An arginine on a helix of ParE, the plasmid stabilization system protein from Flavobacterium, is the landmark of this binding site. Around it lie a short strand and a stretch of helical surface where hydrophobic side chains mingle with lysines. Our binder is an 87-residue minibinder. Every structure and outcome here is a computed prediction, and none comes from a binding experiment.

The target sequence: MRKLVLTTLARENLKDVFEFIEAEFGVNSRVKFANKVSKSLNLIVKNPELFPKSELNIRIHKCVITKQSTLYYTYTIKEIKVLSVFDTRQNPSKIKKFI

The starting binder: MKAFEDLSHAEQAEVIRKAIEKQAKSMAPKDRKKVEKLLKEAEKMSPQEAAGRLLANFLQIVLELPGEEQASTYITGFLAALGENEQ

A model of the two together, with the target as the first chain:
């Protein structure tokens, strides 16, 4: 199995989304979201080609976690690198945290 | 062998619990204590609640770790242990 690397940016993105969801919708909503994230990561690890490639960068794949949240990753023979997570419900100015 | 999603809630909780315990053995003491507390609290929950809470709260602990390499090691090991159950 490839090593799954959560970049510092991706970890910050996920923590920000978790905090936002919990504050706006409560702990149970954060738990449900976290479970969807884990399910998505598990699918990516099993088959990194499962999710479509970005049209702007053919080496980057995008995984829709929910209607509001998308995870971006790349992979090699040895590792999967989660580059960022974007959630449309957050302030648009935070979008610039994408690699 | 069944996919993780096809397991009963009790089976899912047990698979997740074992995967978390495996990662906790290599954690720094303060992080391991957080994980051990999580495991203890989950023992009092229904299987459905335990499966969801264990997974979500373990992920939160991993995201809060100070280093990229540490977080990556634990999440990789966790996912690997989940996949072993499907073999």
């Amino acid at each position: 199995m490839r090593k799954l690397v959560l970049t510092t940016l991706a970890r910050e993105n996920l923590k920000d989304v978790f905090e936002f969801i919990e504050a706006e919708f409560g702990v149970n909503s954060r738990v449900k979201f976290a479970n969807k994230v884990s399910k998505s990561l598990n699918l990516i690890v099993k088959n990194p080609e499962l999710f479509p490639k970005s049209e702007l960068n053919i080496r980057i794949h995008k995984c829709v976690i929910t209607k509001q949240s998308t995870l971006y990753y790349t992979y090699t023979i040895k590792e999967i690198k989660v580059l960022s997570v974007f959630d449309t419900r957050q302030n648009p100015s935070k979008i610039k945290k994408f690699i | 062998m069944k996919a993780f999603e096809d397991l009963s809630h009790a089976e899912q909780a047990e698979v997740i619990r074992k995967a978390i315990e495996k990662q906790a053995k290599s954690m720094a003491p303060k992080d391991r204590k957080k994980v051990e507390k999580l495991l203890k609290e989950a023992e009092k929950m229904s299987p459905q609640e335990a499966a969801g809470r264990l997974l979500a709260n373990f992920l939160q602990i991993v995201l809060e770790l100070p280093g990229e390499e540490q977080a990556s090691t634990y999440i990789t090991g966790f996912l690997a242990a989940l996949g072993e159950n499907e073999q």

That arginine is the target's Arg11, and the binder meets it where helix 3 turns into helix 4. Helix 3 lies across the target's Phe18, Val31 and Ala34, while helix 4 follows the target's strand from Lys3 to Leu6. Each mutant is built from the best design so far and compared with it, and swaps are always in the binder.

The first mutant combines L59V and E86I. In helix 3, Leu59 rests on the target's Phe18, Ala34 and Val37, while Glu86, in helix 4, forms a salt bridge with the target's Lys46. Predicted affinity decreases sharply, and no reliable bound structure emerges. Valine may be too short for the hydrophobic patch, and isoleucine cannot pair with a lysine's charge, but either swap could be responsible.

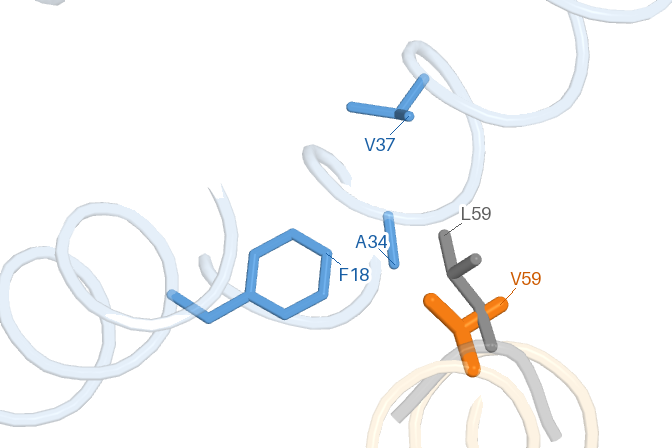
L59V near the target's Phe18, Ala34 and Val37, with the old side chain in gray, the new one in orange and target residues in blue. These views use one predicted model apiece and draw its polar contacts as dashes; a bond that most other predictions lack is treated as absent in the text.

Next come E68D and I75M, both in helix 4. Glu68 lies against the target's Val5, Leu6 and Thr7, and Ile75 against its Leu4 and Leu6. Predicted binding is stronger, so this becomes the best design so far. Asp68 hydrogen-bonds to the backbone and side chain of the target's Thr8 and makes a salt bridge with Arg11, while Met75 keeps the same leucine partners. The shorter acid seems better placed for polar contacts, though methionine may contribute too. Elsewhere, the binder's Glu5 pairs with the target's Lys46, and its Arg53 reaches the target's Val31.

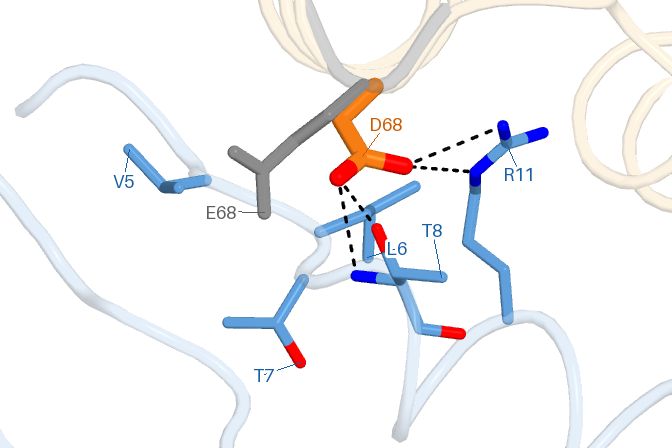
E68D beside the target's Val5, Leu6, Thr7, Thr8 and Arg11.

Q60M and A71G follow. Gln60, in helix 3, now only grazes the target's Phe18 and Arg30, and Ala71, in helix 4, sits against the target's Arg11. The pair is expected to hurt badly, and is dropped. Met60 does settle on Phe18, but Gly71 all but loses Arg11. Glycine removes a methyl group and tends to loosen helices, which may outweigh the new packing.

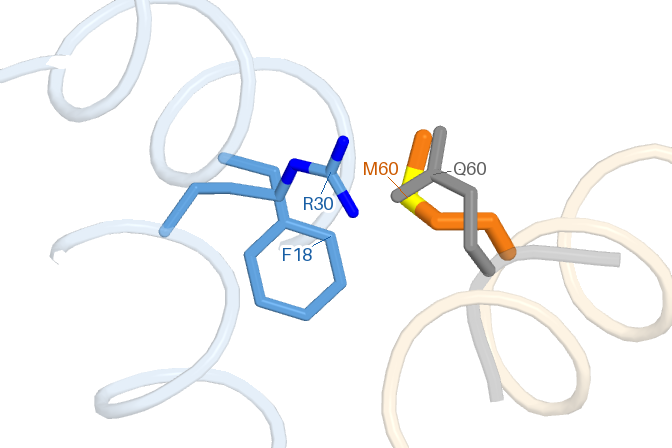
Q60M with the target's Phe18 and Arg30.

Another mutant carries A56M, T76V and L79R. Ala56, in helix 3, touches the target's Val31. In helix 4, Thr76 hydrogen-bonds to the backbone of the target's Leu4, and Leu79 nestles among its Met1, Leu41, Asn42 and Val45. Predicted binding is far weaker, with no trustworthy model of the complex. Valine lacks threonine's hydroxyl, arginine brings charge to a largely greasy spot, and methionine needs more room than alanine, so there are several suspects.

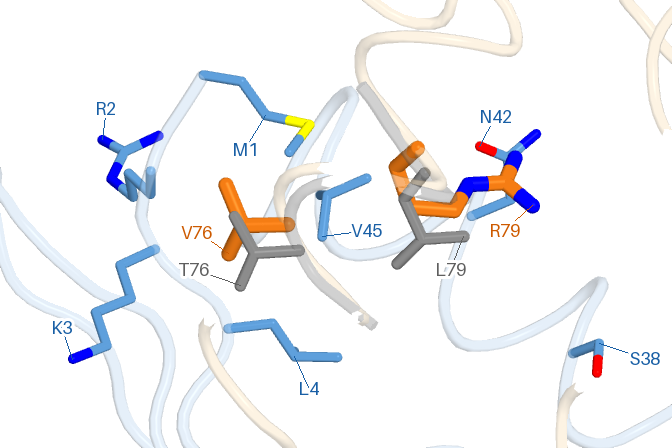
L79R and T76V laid onto the earlier design's pose, near the target's Met1 to Leu4, Ser38, Asn42 and Val45.

Now take N57R, A71K and L82Q. Asn57, in helix 3, hydrogen-bonds to the target's Arg30, Ala71 leans on its Arg11, and Leu82, in helix 4, just brushes its Asn42. Predicted affinity falls steeply, and the binder's placement becomes uncertain. The swaps at 57 and 71 each put a positive charge beside a target arginine, making repulsion a plausible cause.

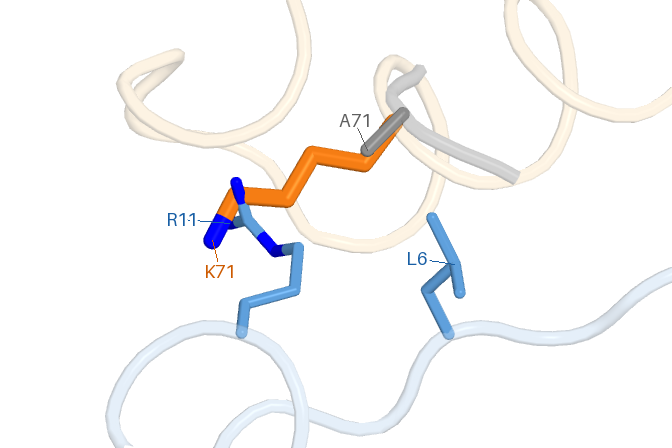
A71K laid onto the earlier design's pose, beside the target's Leu6 and Arg11.

L65V comes paired with G83L. Leu65, in the loop between helices 3 and 4, hydrogen-bonds through its backbone to the target's Arg11, while Gly83, in helix 4, has no lasting contact with the target. These swaps are expected to help, and both are carried forward. Val65 keeps the backbone bond, and Leu83 reaches the target's Met1 and Lys46, although the binder's Met75 slips off the target's Leu6. Leucine probably covers surface that glycine left bare, and it may steady the helix too.

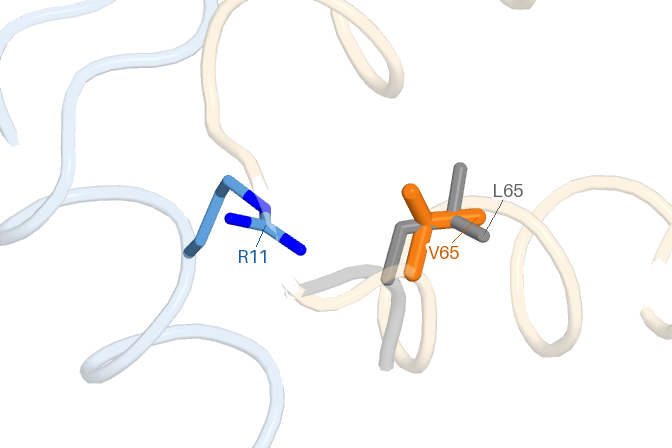
L65V next to the target's Arg11.

The next swaps, R53A and L63F, are in helix 3. Arg53 lies against the target's Val31. Leu63 fits among the target's Arg11, Leu14, Lys15 and Phe18, and its backbone hydrogen-bonds to Arg11. Predicted binding is much weaker. Ala53 scarcely reaches Val31, and Phe63 keeps the backbone bond but stops packing against Arg11. The binder's Gly52 and Leu55 also lose their backbone bonds to the target's Asn35 and Ser38, suggesting that helix 3 sits less snugly.

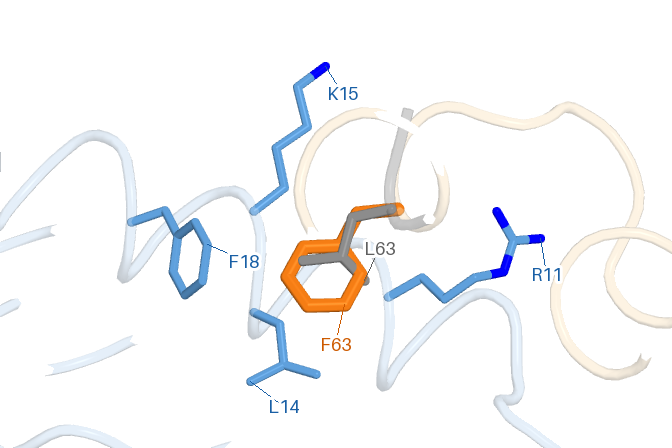
L63F among the target's Arg11, Leu14, Lys15 and Phe18.

Then come P66A, S72P and E86M. Pro66, in the loop, makes only glancing contact with the target's Arg11. Ser72, in helix 4, hydrogen-bonds to the backbone of the target's Leu6, and Glu86 pairs with its Lys46. A large decrease in affinity is predicted, and no dependable binding arrangement is found. Proline at 72 removes the hydroxyl and could kink the helix, while methionine at 86 gives up the charge pair.

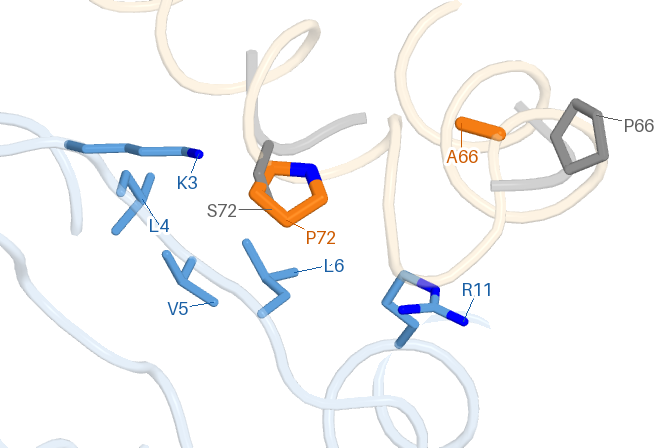
S72P and P66A, with the target's Lys3, Leu4, Val5, Leu6 and Arg11.

D68P and E86D alter two acids of helix 4. Asp68 holds the target's Thr8 and Arg11, and Glu86 holds its Lys46. Together they are expected to hurt a great deal. Pro68 only skims the target's Leu6, Thr8 and Arg11, and Asp86 finds no stable partner. Proline cannot replace aspartate's polar bonds, and at 86 the shorter acid apparently falls short of the lysine.

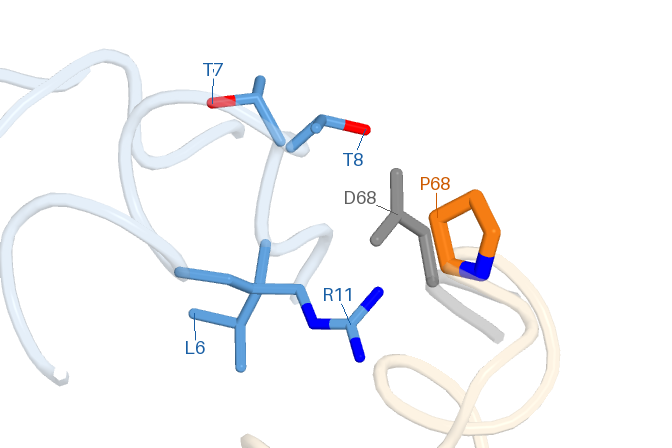
D68P near the target's Leu6, Thr7, Thr8 and Arg11.

The following mutant has F4Q, V65S and D68G. Phe4, near the binder's N-terminus, lightly touches the target's Asn42 and Lys46. Val65 offers its backbone to the target's Arg11, and Asp68 engages both Arg11 and Thr8. Predicted affinity decreases greatly. Gln4 makes no consistent contact, Ser65 preserves the backbone bond, and Gly68 retains only a faint touch on Arg11. Losing the aspartate's bonds is again a likely cause, though it is not tested alone.

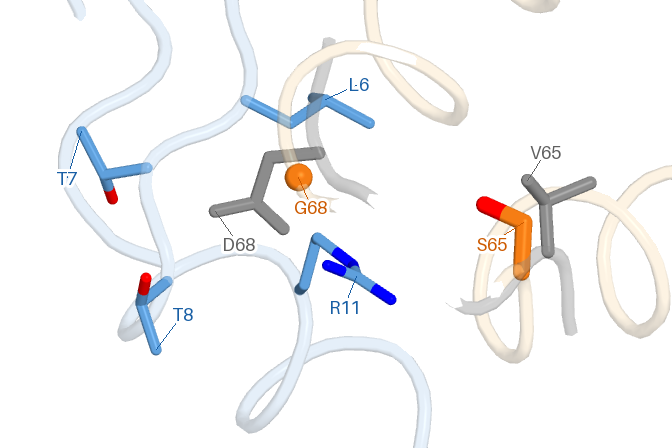
D68G and V65S, shown with the target's Leu6, Thr7, Thr8 and Arg11.

R53M, A56L and L83M arrive together. Arg53 contacts the target's Val31, Ala56 its Val31 and Ala34, and Leu83 its Met1 and Lys46. Binding is predicted to be far weaker. Met53 nearly loses Val31, Leu56 extends to the target's Arg30, and Met83 keeps the old partners. The backbone bonds from the binder's Gly52 and Leu55 disappear, so extra bulk at 56 may be propping helix 3 away.

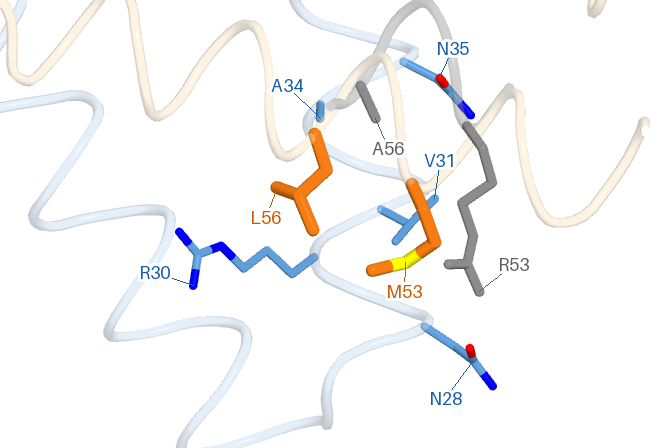
A56L and R53M facing the target's Asn28, Arg30, Val31, Ala34 and Asn35.

Consider F4M, T76V and L83I. Phe4 sits loosely by the target's Asn42 and Lys46, Thr76 bonds to its Leu4 backbone, and Leu83 covers its Met1 and Lys46. Predicted affinity drops heavily, leaving no convincing docked structure. Both mutants containing T76V end this way, which points toward the missing hydroxyl, though each has other swaps.

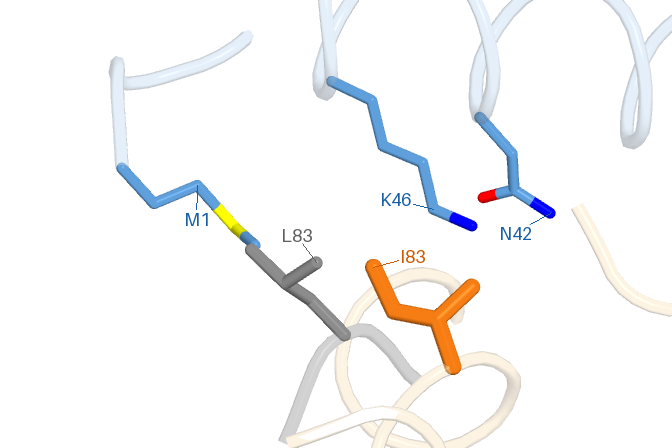
L83I with the target's Met1, Asn42 and Lys46.

L63F returns, this time with R53T. Leu63 is surrounded by the target's Arg11, Leu14, Lys15 and Phe18, and Arg53 rests on its Val31. Predicted binding weakens greatly. Phe63 keeps all of leucine's partners, but Thr53 hardly meets Val31, the binder shifts, and its Gly52 and Leu55 backbone bonds break. The ring may be too bulky, although both L63F mutants also remove Arg53.

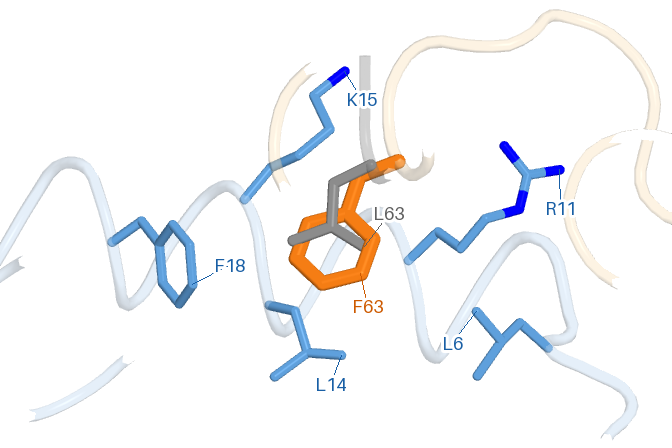
L63F beside the target's Leu6, Arg11, Leu14, Lys15 and Phe18.

Next are L55I and V65P. Leu55, in helix 3, lies along the target's Asn35, Ser38 and Lys39, with a backbone hydrogen bond to Ser38. Val65 makes its backbone bond to the target's Arg11. The combination is expected to hurt severely. Ile55 loses Lys39 and the Ser38 bond, while Pro65 still bonds to Arg11. Isoleucine's branch near the backbone may fit poorly, or proline may strain the loop.

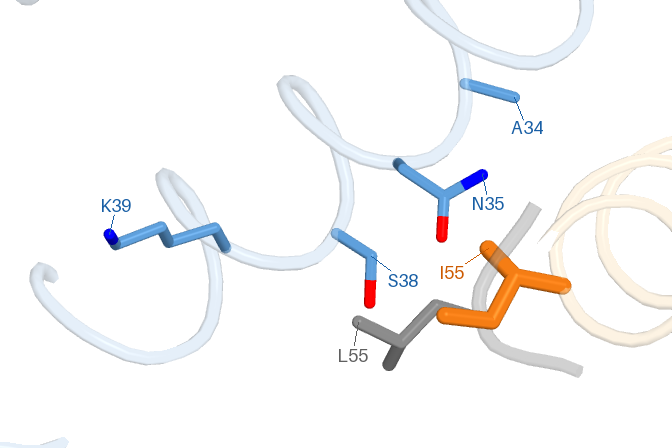
L55I against the target's Ala34, Asn35, Ser38 and Lys39.

Another pairing is L63W with L79M. Leu63 occupies the hollow between the target's Arg11, Leu14, Lys15 and Phe18, and Leu79 meets its Met1, Leu41, Asn42 and Val45. Predicted affinity decreases, though less drastically than with the earlier setbacks. Trp63 trades the target's Lys15 for Val37, Met79 loses Val45, and the binder's Gly52 loses its bond to the target's Asn35. Both sites seem to accommodate other hydrophobic side chains, but perhaps less neatly than leucine.

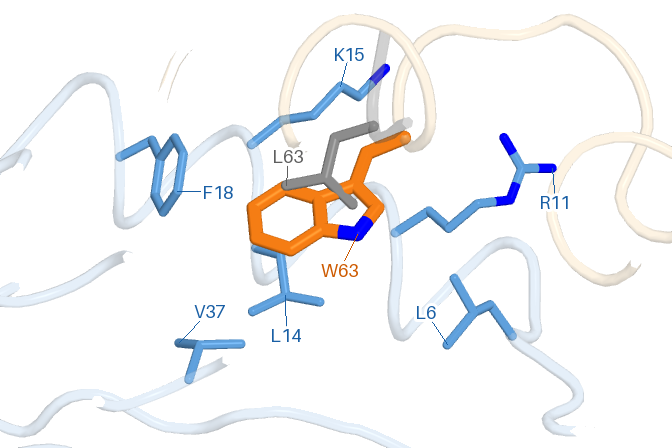
L63W amid the target's Leu6, Arg11, Leu14, Lys15, Phe18 and Val37.

N57E joins V65L and G67S. Asn57 by now has only slight contact with the target's Arg30 and Val31. In the loop, Val65 bonds to the target's Arg11 and Gly67 just grazes it. Predicted affinity increases, and all three swaps are kept. Glu57 forms a salt bridge with Arg30, the binder's Gln60 hydrogen-bonds to that same arginine, and the backbones of Leu65 and Ser67 both bond to Arg11. Better pairing with the arginines probably explains the gain, which comes despite the binder's Arg53 leaving Val31.

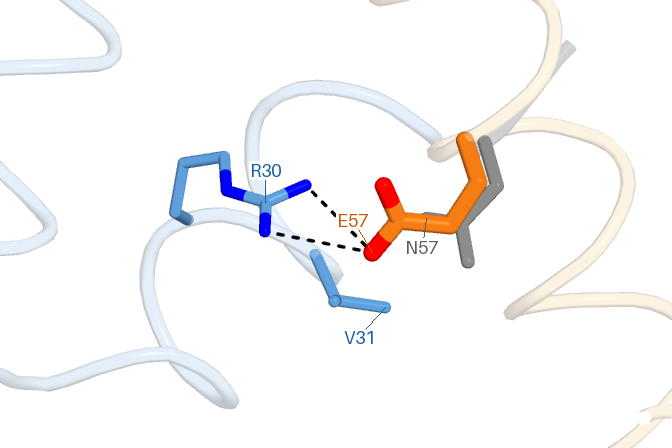
N57E with the target's Arg30 and Val31.

This last mutant is the best overall, with a confidently modelled interface and far stronger predicted binding than the start. It carries N57E, G67S, E68D, I75M and G83L, with position 65 back at leucine.

Its sequence: MKAFEDLSHAEQAEVIRKAIEKQAKSMAPKDRKKVEKLLKEAEKMSPQEAAGRLLAEFLQIVLELPSDEQASTYMTGFLAALLENEQ

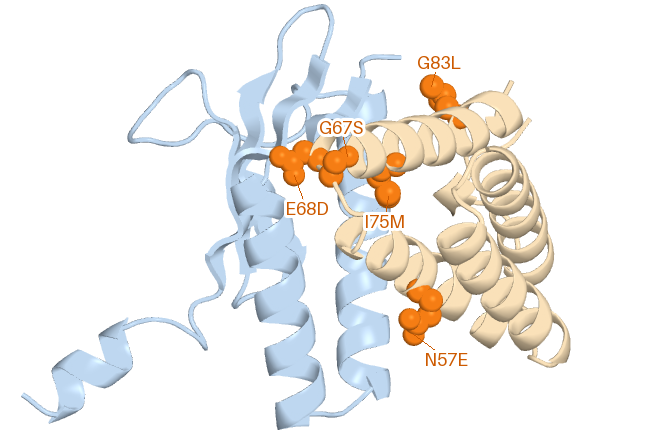
The final complex, with the target in pale blue, the binder in pale orange and side chains that differ from the start as orange spheres.

So what does ParE want? Since the swaps always come in groups, individual preferences are inferences, but the predictions favor acids facing the target's positive charges: the binder's Asp68 at Arg11, Glu57 at Arg30, Glu69 at Lys3, and Glu5 and Glu86 at Lys46. Length seems to matter, with aspartate preferred at 68 and glutamate at 86. The target's Arg11 also takes backbone bonds from binder positions 63, 65 and 67, with a small alanine alongside at 71.

For packing, the predictions favor the binder's leucines at 59 and 63 around the target's Phe18, at 55 against Ser38, and at 79 and 83 near Met1. They keep a compact alanine at 56. Along the target's strand, they favor methionine at binder position 75, flanked by the hydroxyls of Ser72 and Thr76, which bond to the exposed backbone.

The changes to avoid, on these predictions, are positive charges near the target's arginines or at binder position 79, aromatic rings at 63, extra bulk at 56, loss of the hydroxyls facing the strand, and glycine or proline at the contact positions of helix 4.